# A nanobody against a DUF2188 domain-containing protein

The target is a DUF2188 domain-containing protein: MTEESYVYGVYSIHVRPIELEGSRWDAEYEIRQQDKPVQRWTTVGGDTGFAQAVDAIESARQQAQADIERGAGVPKPRAFP

The starting nanobody, numbered sequentially along its chain: QVQLQESGGGLVQAGGSLRVSCAASGRTSSILAMAWFRQAPGKEREFLAAMTEYGGTSYGDSVRGRFTISRDYAKNSVDLQLDGLRPEDTAVYYCAASETAFLADDFDEFDYWGQGTQVTVSS

Folding the sequences together gives this model.
Amino acid sequence: MTEESYVYGVYSIHVRPIELEGSRWDAEYEIRQQDKPVQRWTTVGGDTGFAQAVDAIESARQQAQADIERGAGVPKPRAFP
Amino acid sequence: QVQLQESGGGLVQAGGSLRVSCAASGRTSSILAMAWFRQAPGKEREFLAAMTEYGGTSYGDSVRGRFTISRDYAKNSVDLQLDGLRPEDTAVYYCAASETAFLADDFDEFDYWGQGTQVTVSS
């Protein structure tokens, strides 16, 4: 399974699976705005991972949405250089 | 309002391992992410790894597979295990924390910084 992406508001969420030992799975997500990353690739499954890749991917999608809704990954207001 | 203290640096031979720890104190309930950076003499500060308050992790490309970030809930610390050390890993290792977000690998996105711990890798 390769990288998947979808739109959430003004952001795009990109997710990719990570195979762990013991046939376990994690996933990483990246959040971009206007084609620039605003949150770099971050894992979700942590210590235990998931038995199936599809569950890891769905967990990563949901965490990315939660980060956006919570304000994590949102660009801070600052002056442009 | 938040103080960060690194520990665990030192001298190690190439191929060796070392564990650096970052303890946070003060008003830590507002911290959303903690990270490790390093800075070698004459170089810019480099992102190594970060962990979110929910346990998500991110790694810089140069250290992927060699360094492992973890959280010690008993010590309320974020540790970085440094394996397969090389002389080019010699640097001051800095802990950082953010109250707003774990964002890009831009050090400007971090609100608090420790004073650093020296890691020296001999050949």

All structures and effects here are model predictions, and none has been checked by experiment.

## The CDR loops along target residues 39–43

We begin with G56→H and S58→E in the binder's CDR2, and the predicted effect is negative. In the parent, our best design so far, G56 grazes target T42 and T43, while S58 rests against target R40 and hydrogen-bonds to the backbone of W41. The mutant has no reliable pose, and either larger side chain could be responsible.

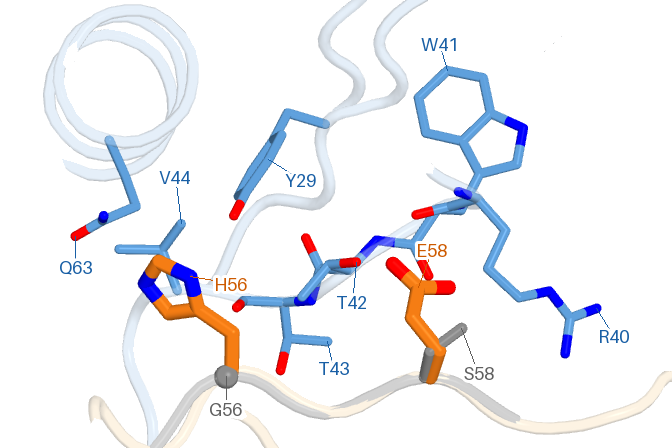
G56→H and S58→E laid onto the parent's pose, with old side chains gray, new ones orange, and target residues, including R40 through V44, blue. Dashes in these pictures mark polar contacts in a single prediction; the text follows the consensus of the predictions, so the two can differ.

In CDR3, F102→Q with D105→W leaves predicted affinity about unchanged. F102 lies against target Q39, whereas glutamine finds no steady partner. D105 rests on target R40, whereas tryptophan only brushes T42. The pose shifts, and the binder loses L103's backbone bond to target R40 and E109's salt bridge to target K76. The contacts don't explain why this costs so little. We keep the parent.

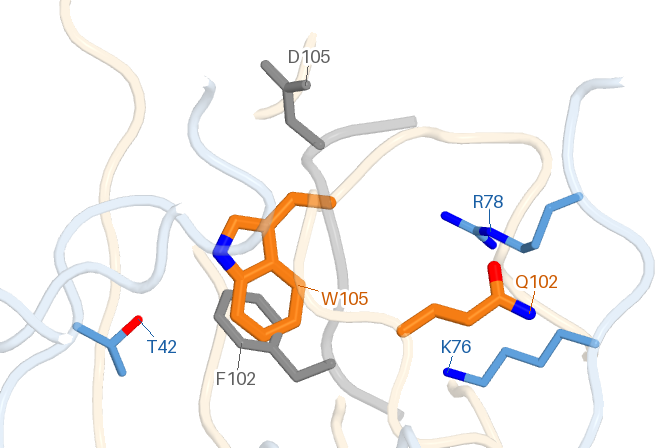
F102→Q and D105→W, with the old binder laid onto the new pose, and target T42, K76 and R78.

G56→N alone is computed to be unfavorable. The light contact with target T42 and T43 gives way to no dependable pose at all. Asparagine is fairly small, so this position may have little room, or may need a backbone shape that glycine adopts most easily.

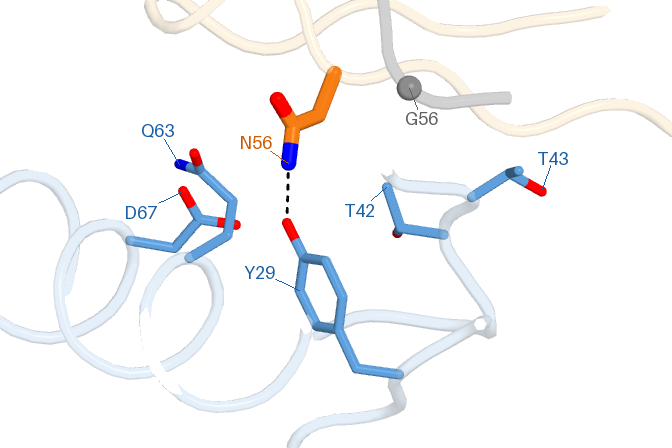
G56→N, with target Y29, T42 and T43.

The mutant with G56→R and F102→Y is inferior by the score. Once more the model cannot place the binder with confidence. Losing the glycine could be enough to explain that, so we learn little about tyrosine in place of the F102 that meets target Q39.

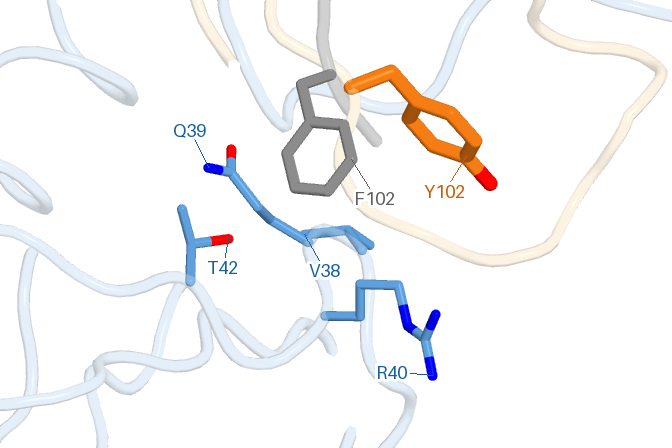
F102→Y laid onto the parent's pose, with target V38, Q39, R40 and T42.

Y59→S in CDR2 with D106→E in CDR3 is predicted to be harmless, though no improvement. Y59 hardly reaches target R40, while S59 bonds to it through its backbone. Neither acid at 106 holds a contact. Binder Y54 gains packing on target V44, but salt bridges from binder R64 and E109 to target E28 and K76 disappear. These changes may cancel, and the parent stays.

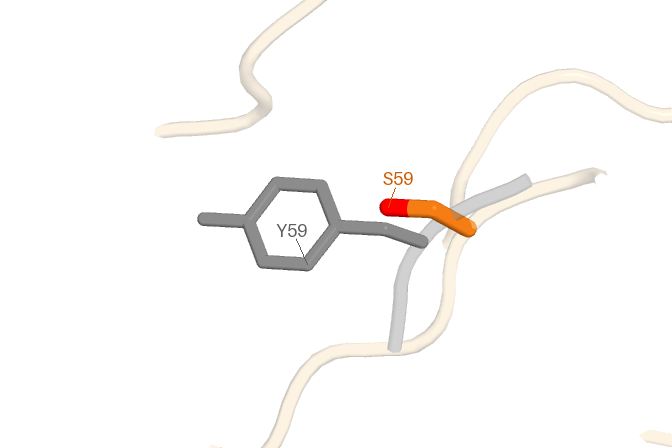
Y59→S, with no target residue close enough to be drawn.

With G56→Y, predicted affinity decreases. An aromatic ring replaces the glycine beside target T42 and T43, and no convincing pose remains. Every mutant lacking G56 has behaved this way, which suggests a need for glycine itself.

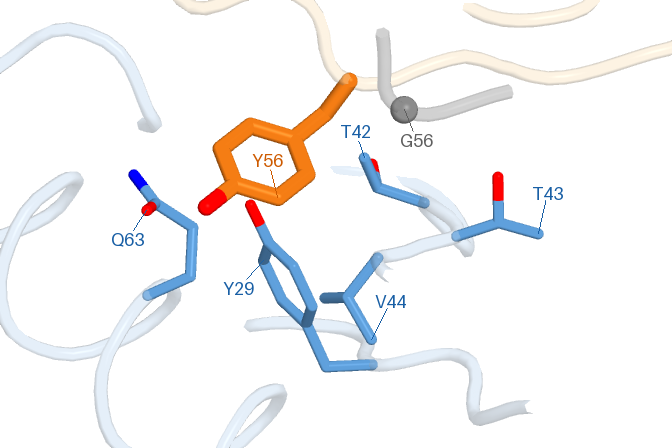
G56→Y, with target Y29, T42, T43 and V44.

## The target's helix and neighboring strands

A101→V with D105→Y, both in CDR3, is computed to be favorable. A101 has no stable contact, but valine reaches D67 and R70 on the target's helix. Y105 keeps the aspartate's packing on target R40 and adds a hydrogen bond to T42.

Elsewhere, binder Y54 gains packing on target Y29 and V44, and binder L103 a backbone bond to target V38. The binder gives up F47's contact with target R40 and the R64 and E109 salt bridges. A closer fit plausibly outweighs those losses, though we cannot divide the credit between the replacements. Both go into the new parent.

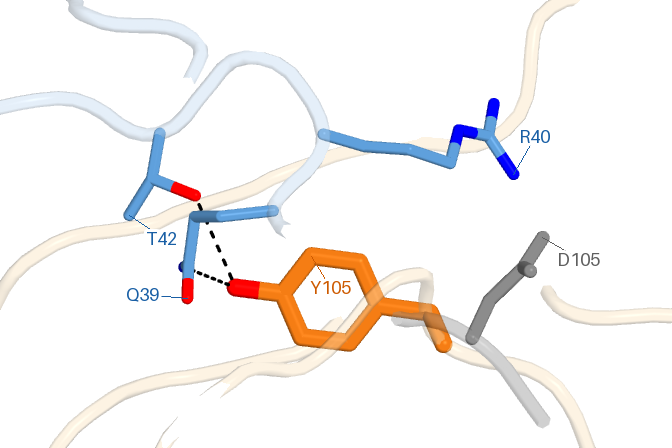
D105→Y, with target Q39, R40 and T42.

T52→R in CDR2 is superior by the score. Threonine scarcely meets target T42, while the longer arginine lies against it and hydrogen-bonds to Q39. The pose shifts, bringing binder L32 onto target R70 and binder F102 onto target I31, although L103's backbone bond to target V38 goes. Arginine's reach and hydrogen-bond donors probably suit this polar patch. We carry R52 forward.

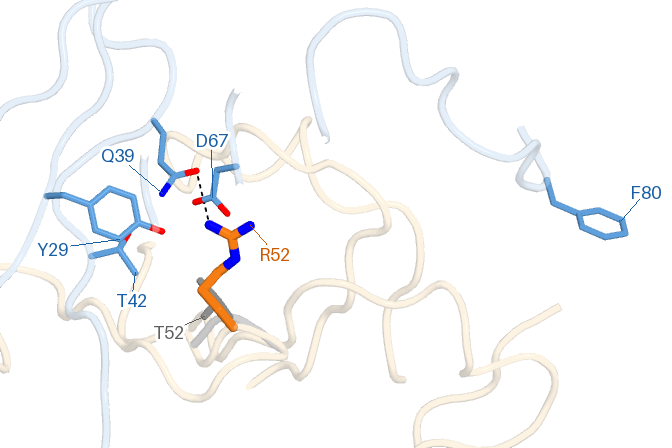
T52→R, with target Y29, Q39, T42 and D67.

Y54→G, also in CDR2, is predicted to be harmful. The tyrosine hydrogen-bonds to target Y29 and packs against Y29, V44 and Q63, linking strand, loop and helix. Glycine keeps none of this, and binder L32 leaves target R70. A new salt bridge from binder R52 to target D67 apparently cannot compensate, so Y54 stays.

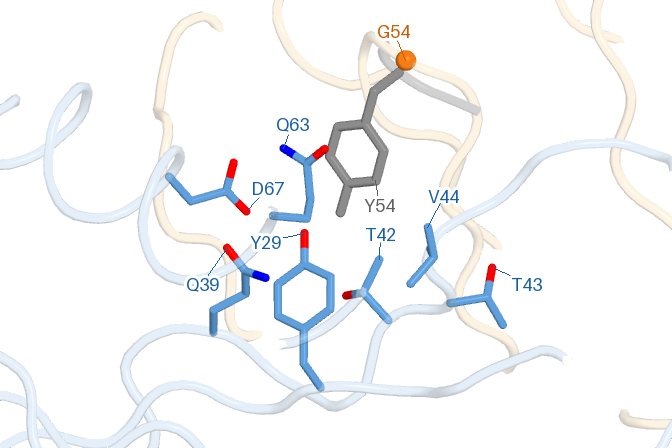
Y54→G, with target Y29, V44, Q63 and D67.

For D111→R with Y112→Q, at the end of CDR3, the predicted effect is neutral. Neither original residue has a lasting target contact. R111 just grazes target F80, and Q112 finds no partner, so these positions seem peripheral. Binder L32 again leaves target R70, hinting that this contact matters little. Neither replacement is kept.

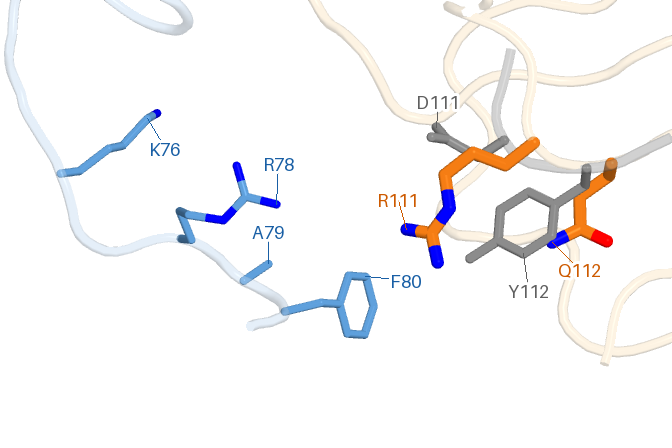
D111→R and Y112→Q, with target K76, R78, A79 and F80.

Predicted affinity decreases with the reversion V101→A. Valine covers D67, R70 and G71 of the target's helix, while alanine reaches only R70. The mutant loses ground even though binder R52 pairs with target D67 and binder Y54 bonds to the backbone of target T43. This isolates a contribution from valine, whose branched side chain probably fills the space against the helix. We keep V101.

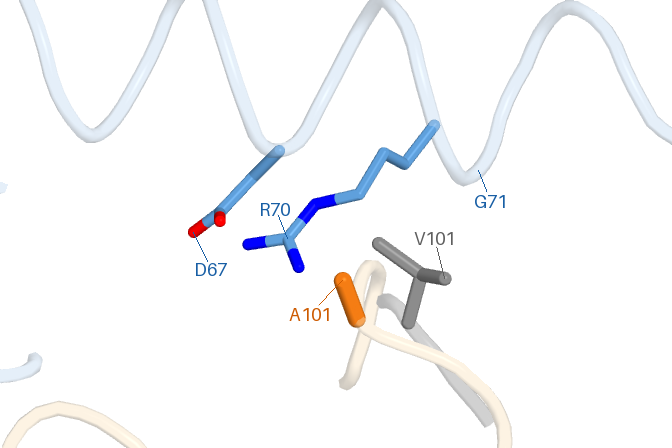
V101→A, with target D67, R70 and G71.

E53→H in CDR2 with L103→I in CDR3 is far inferior by the score. E53 forms a salt bridge with target R70, which histidine only skims. Position 103 trades its backbone bond with target R40 for one with V38. Packing of binder Y54 on target Y29 and of binder F102 on target I31 is also lost. The broken charge pair is a plausible cause, but the isoleucine may share the blame.

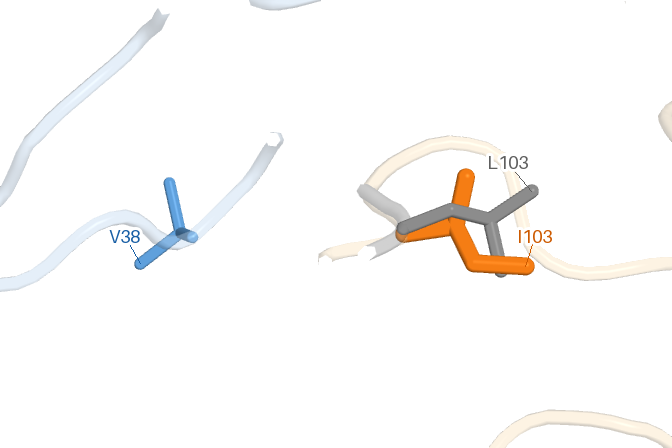
L103→I, with target V38.

The predicted effect of F102→R is negative. In this parent, the phenylalanine nestles among target Y11, I31, V38, D67 and I68, a largely nonpolar pocket between strands and helix. Arginine makes only glancing contact with target V38, Q39 and G71. The pose shifts, with binder R52 exchanging its bond to target Q39 for a salt bridge to D67, and Y54 losing its packing on target Y29.

A charged side chain likely suits this pocket poorly. The neutral mutant carrying Q102 came from a parent whose F102 packed only on target Q39, perhaps leaving less to lose.

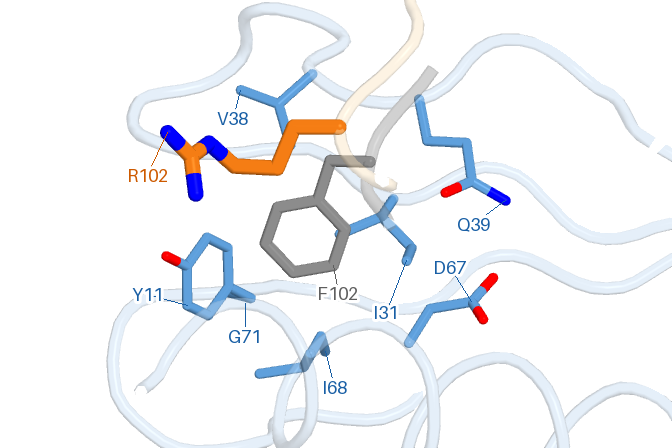
F102→R, with target Y11, I31, V38, D67 and I68.

Y54→N is computed to be strongly unfavorable. Asparagine loses the hydrogen bond and packing with target Y29, and only brushes V44, G45, G46 and Q63. Binder F102 also slips off target I31, despite new bonds from binder R52 and S58 to target D67 and T42. Together with the glycine mutant, this suggests the site needs the reach and surface of tyrosine's ring.

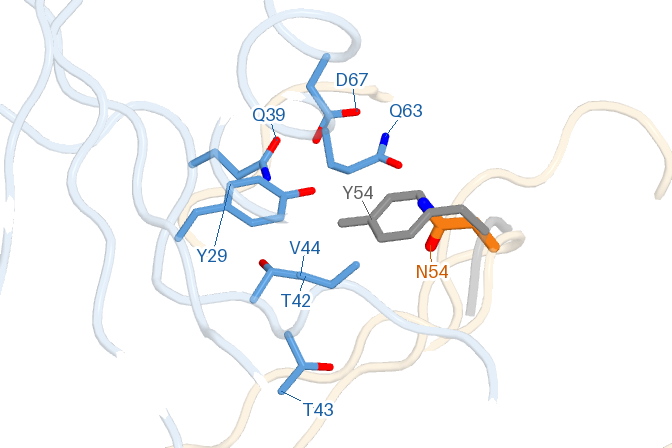
Y54→N, with target Y29, V44 and Q63.

## Backbone pairing along target residues 38–43

E99→L with L103→I in CDR3 is predicted to be harmful. Position 99 has no steady contact before or after. I103 keeps leucine's backbone bond to target R40 and adds one to V38, while binder F102 trades packing on target D67 for G71. The contacts give no clear reason for the decline. Both mutants containing I103 fall behind, but neither tests it alone. The parent keeps E99 and L103.

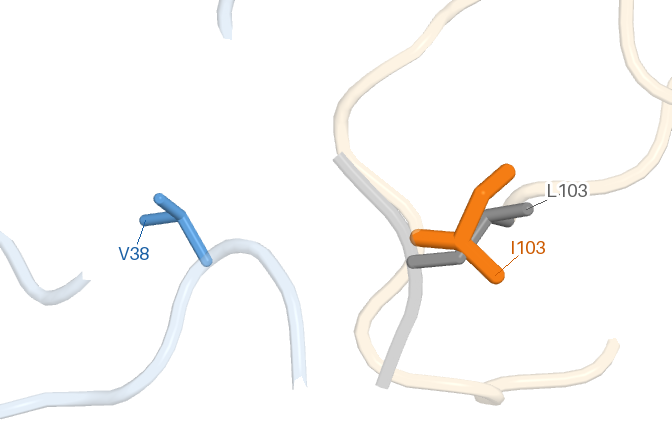
L103→I, with target V38.

Predicted affinity increases with T100→S and A104→T in CDR3. Serine gives up threonine's faint contact with target K76. A104 rests on target R40 alone, while T104 also covers V38. The binder gains backbone bonds from L103 to target V38 and from T57 to target T42, and loses Y105's bond to T42.

Threonine favors extended backbones and may help CDR3 lie along the target's strand, though neither replacement is isolated. Binder R52 also pairs with target D67, but that bridge appears in inferior mutants too. This mutant becomes the parent.

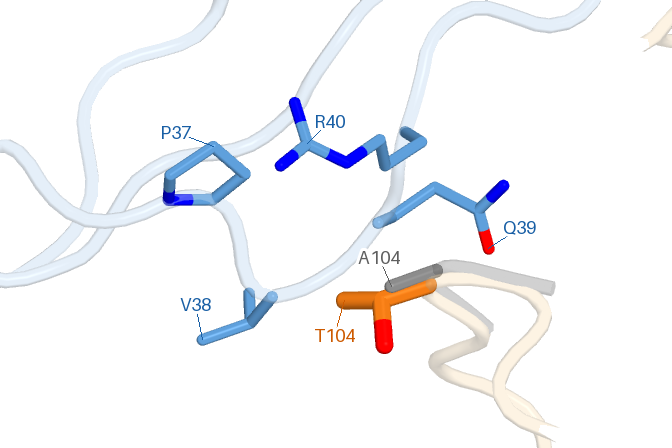
A104→T, with target P37, V38, Q39 and R40.

For T57→D in CDR2, the predicted effect is strongly negative. T57 bonds through its backbone to target T42 and T43, and through its hydroxyl to T43. With aspartate, no credible pose emerges. A carboxylate cannot donate a hydrogen bond as the hydroxyl can, and its charge may disrupt this close pairing. We keep T57.

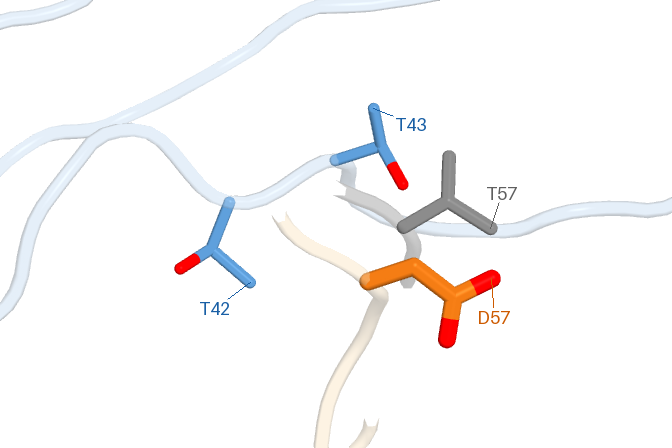
T57→D, with target T42 and T43.

## What this target wants from a binder

The best design carries T52→R, T100→S, A101→V, A104→T and D105→Y. It is far superior to the start by the score, and its predicted interface is moderately confident.

Its sequence is: QVQLQESGGGLVQAGGSLRVSCAASGRTSSILAMAWFRQAPGKEREFLAAMREYGGTSYGDSVRGRFTISRDYAKNSVDLQLDGLRPEDTAVYYCAASESVFLTYDFDEFDYWGQGTQVTVSS

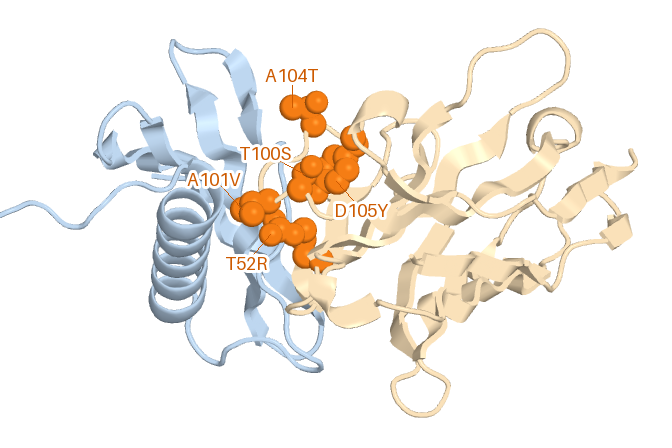
The whole final complex, with the target pale blue, the binder pale orange, and side chains that differ from the start as orange spheres.

In CDR2, the predictions favor a long, positive R52 reaching target Q39 and D67, and an aromatic Y54 against target Y29, V44 and Q63. They favor glycine at binder position 56, followed by T57 bonding to target T42 and T43. An acidic E53 opposite target R70 and a small S58 bonding to target W41 look worth keeping, though neither is tested alone.

In CDR3, they favor a branched, nonpolar V101 on the target's helix and an aromatic F102 in the pocket lined by target Y11, I31, V38 and I68. Binder L103 pairs its backbone with target V38 and R40, supported by T104 and Y105 lying against R40.

The predictions disfavor side chains at binder position 56, small residues at 54, aspartate at 57, alanine at 101 and arginine at 102. They also caution against trading away snug packing for an extra salt bridge.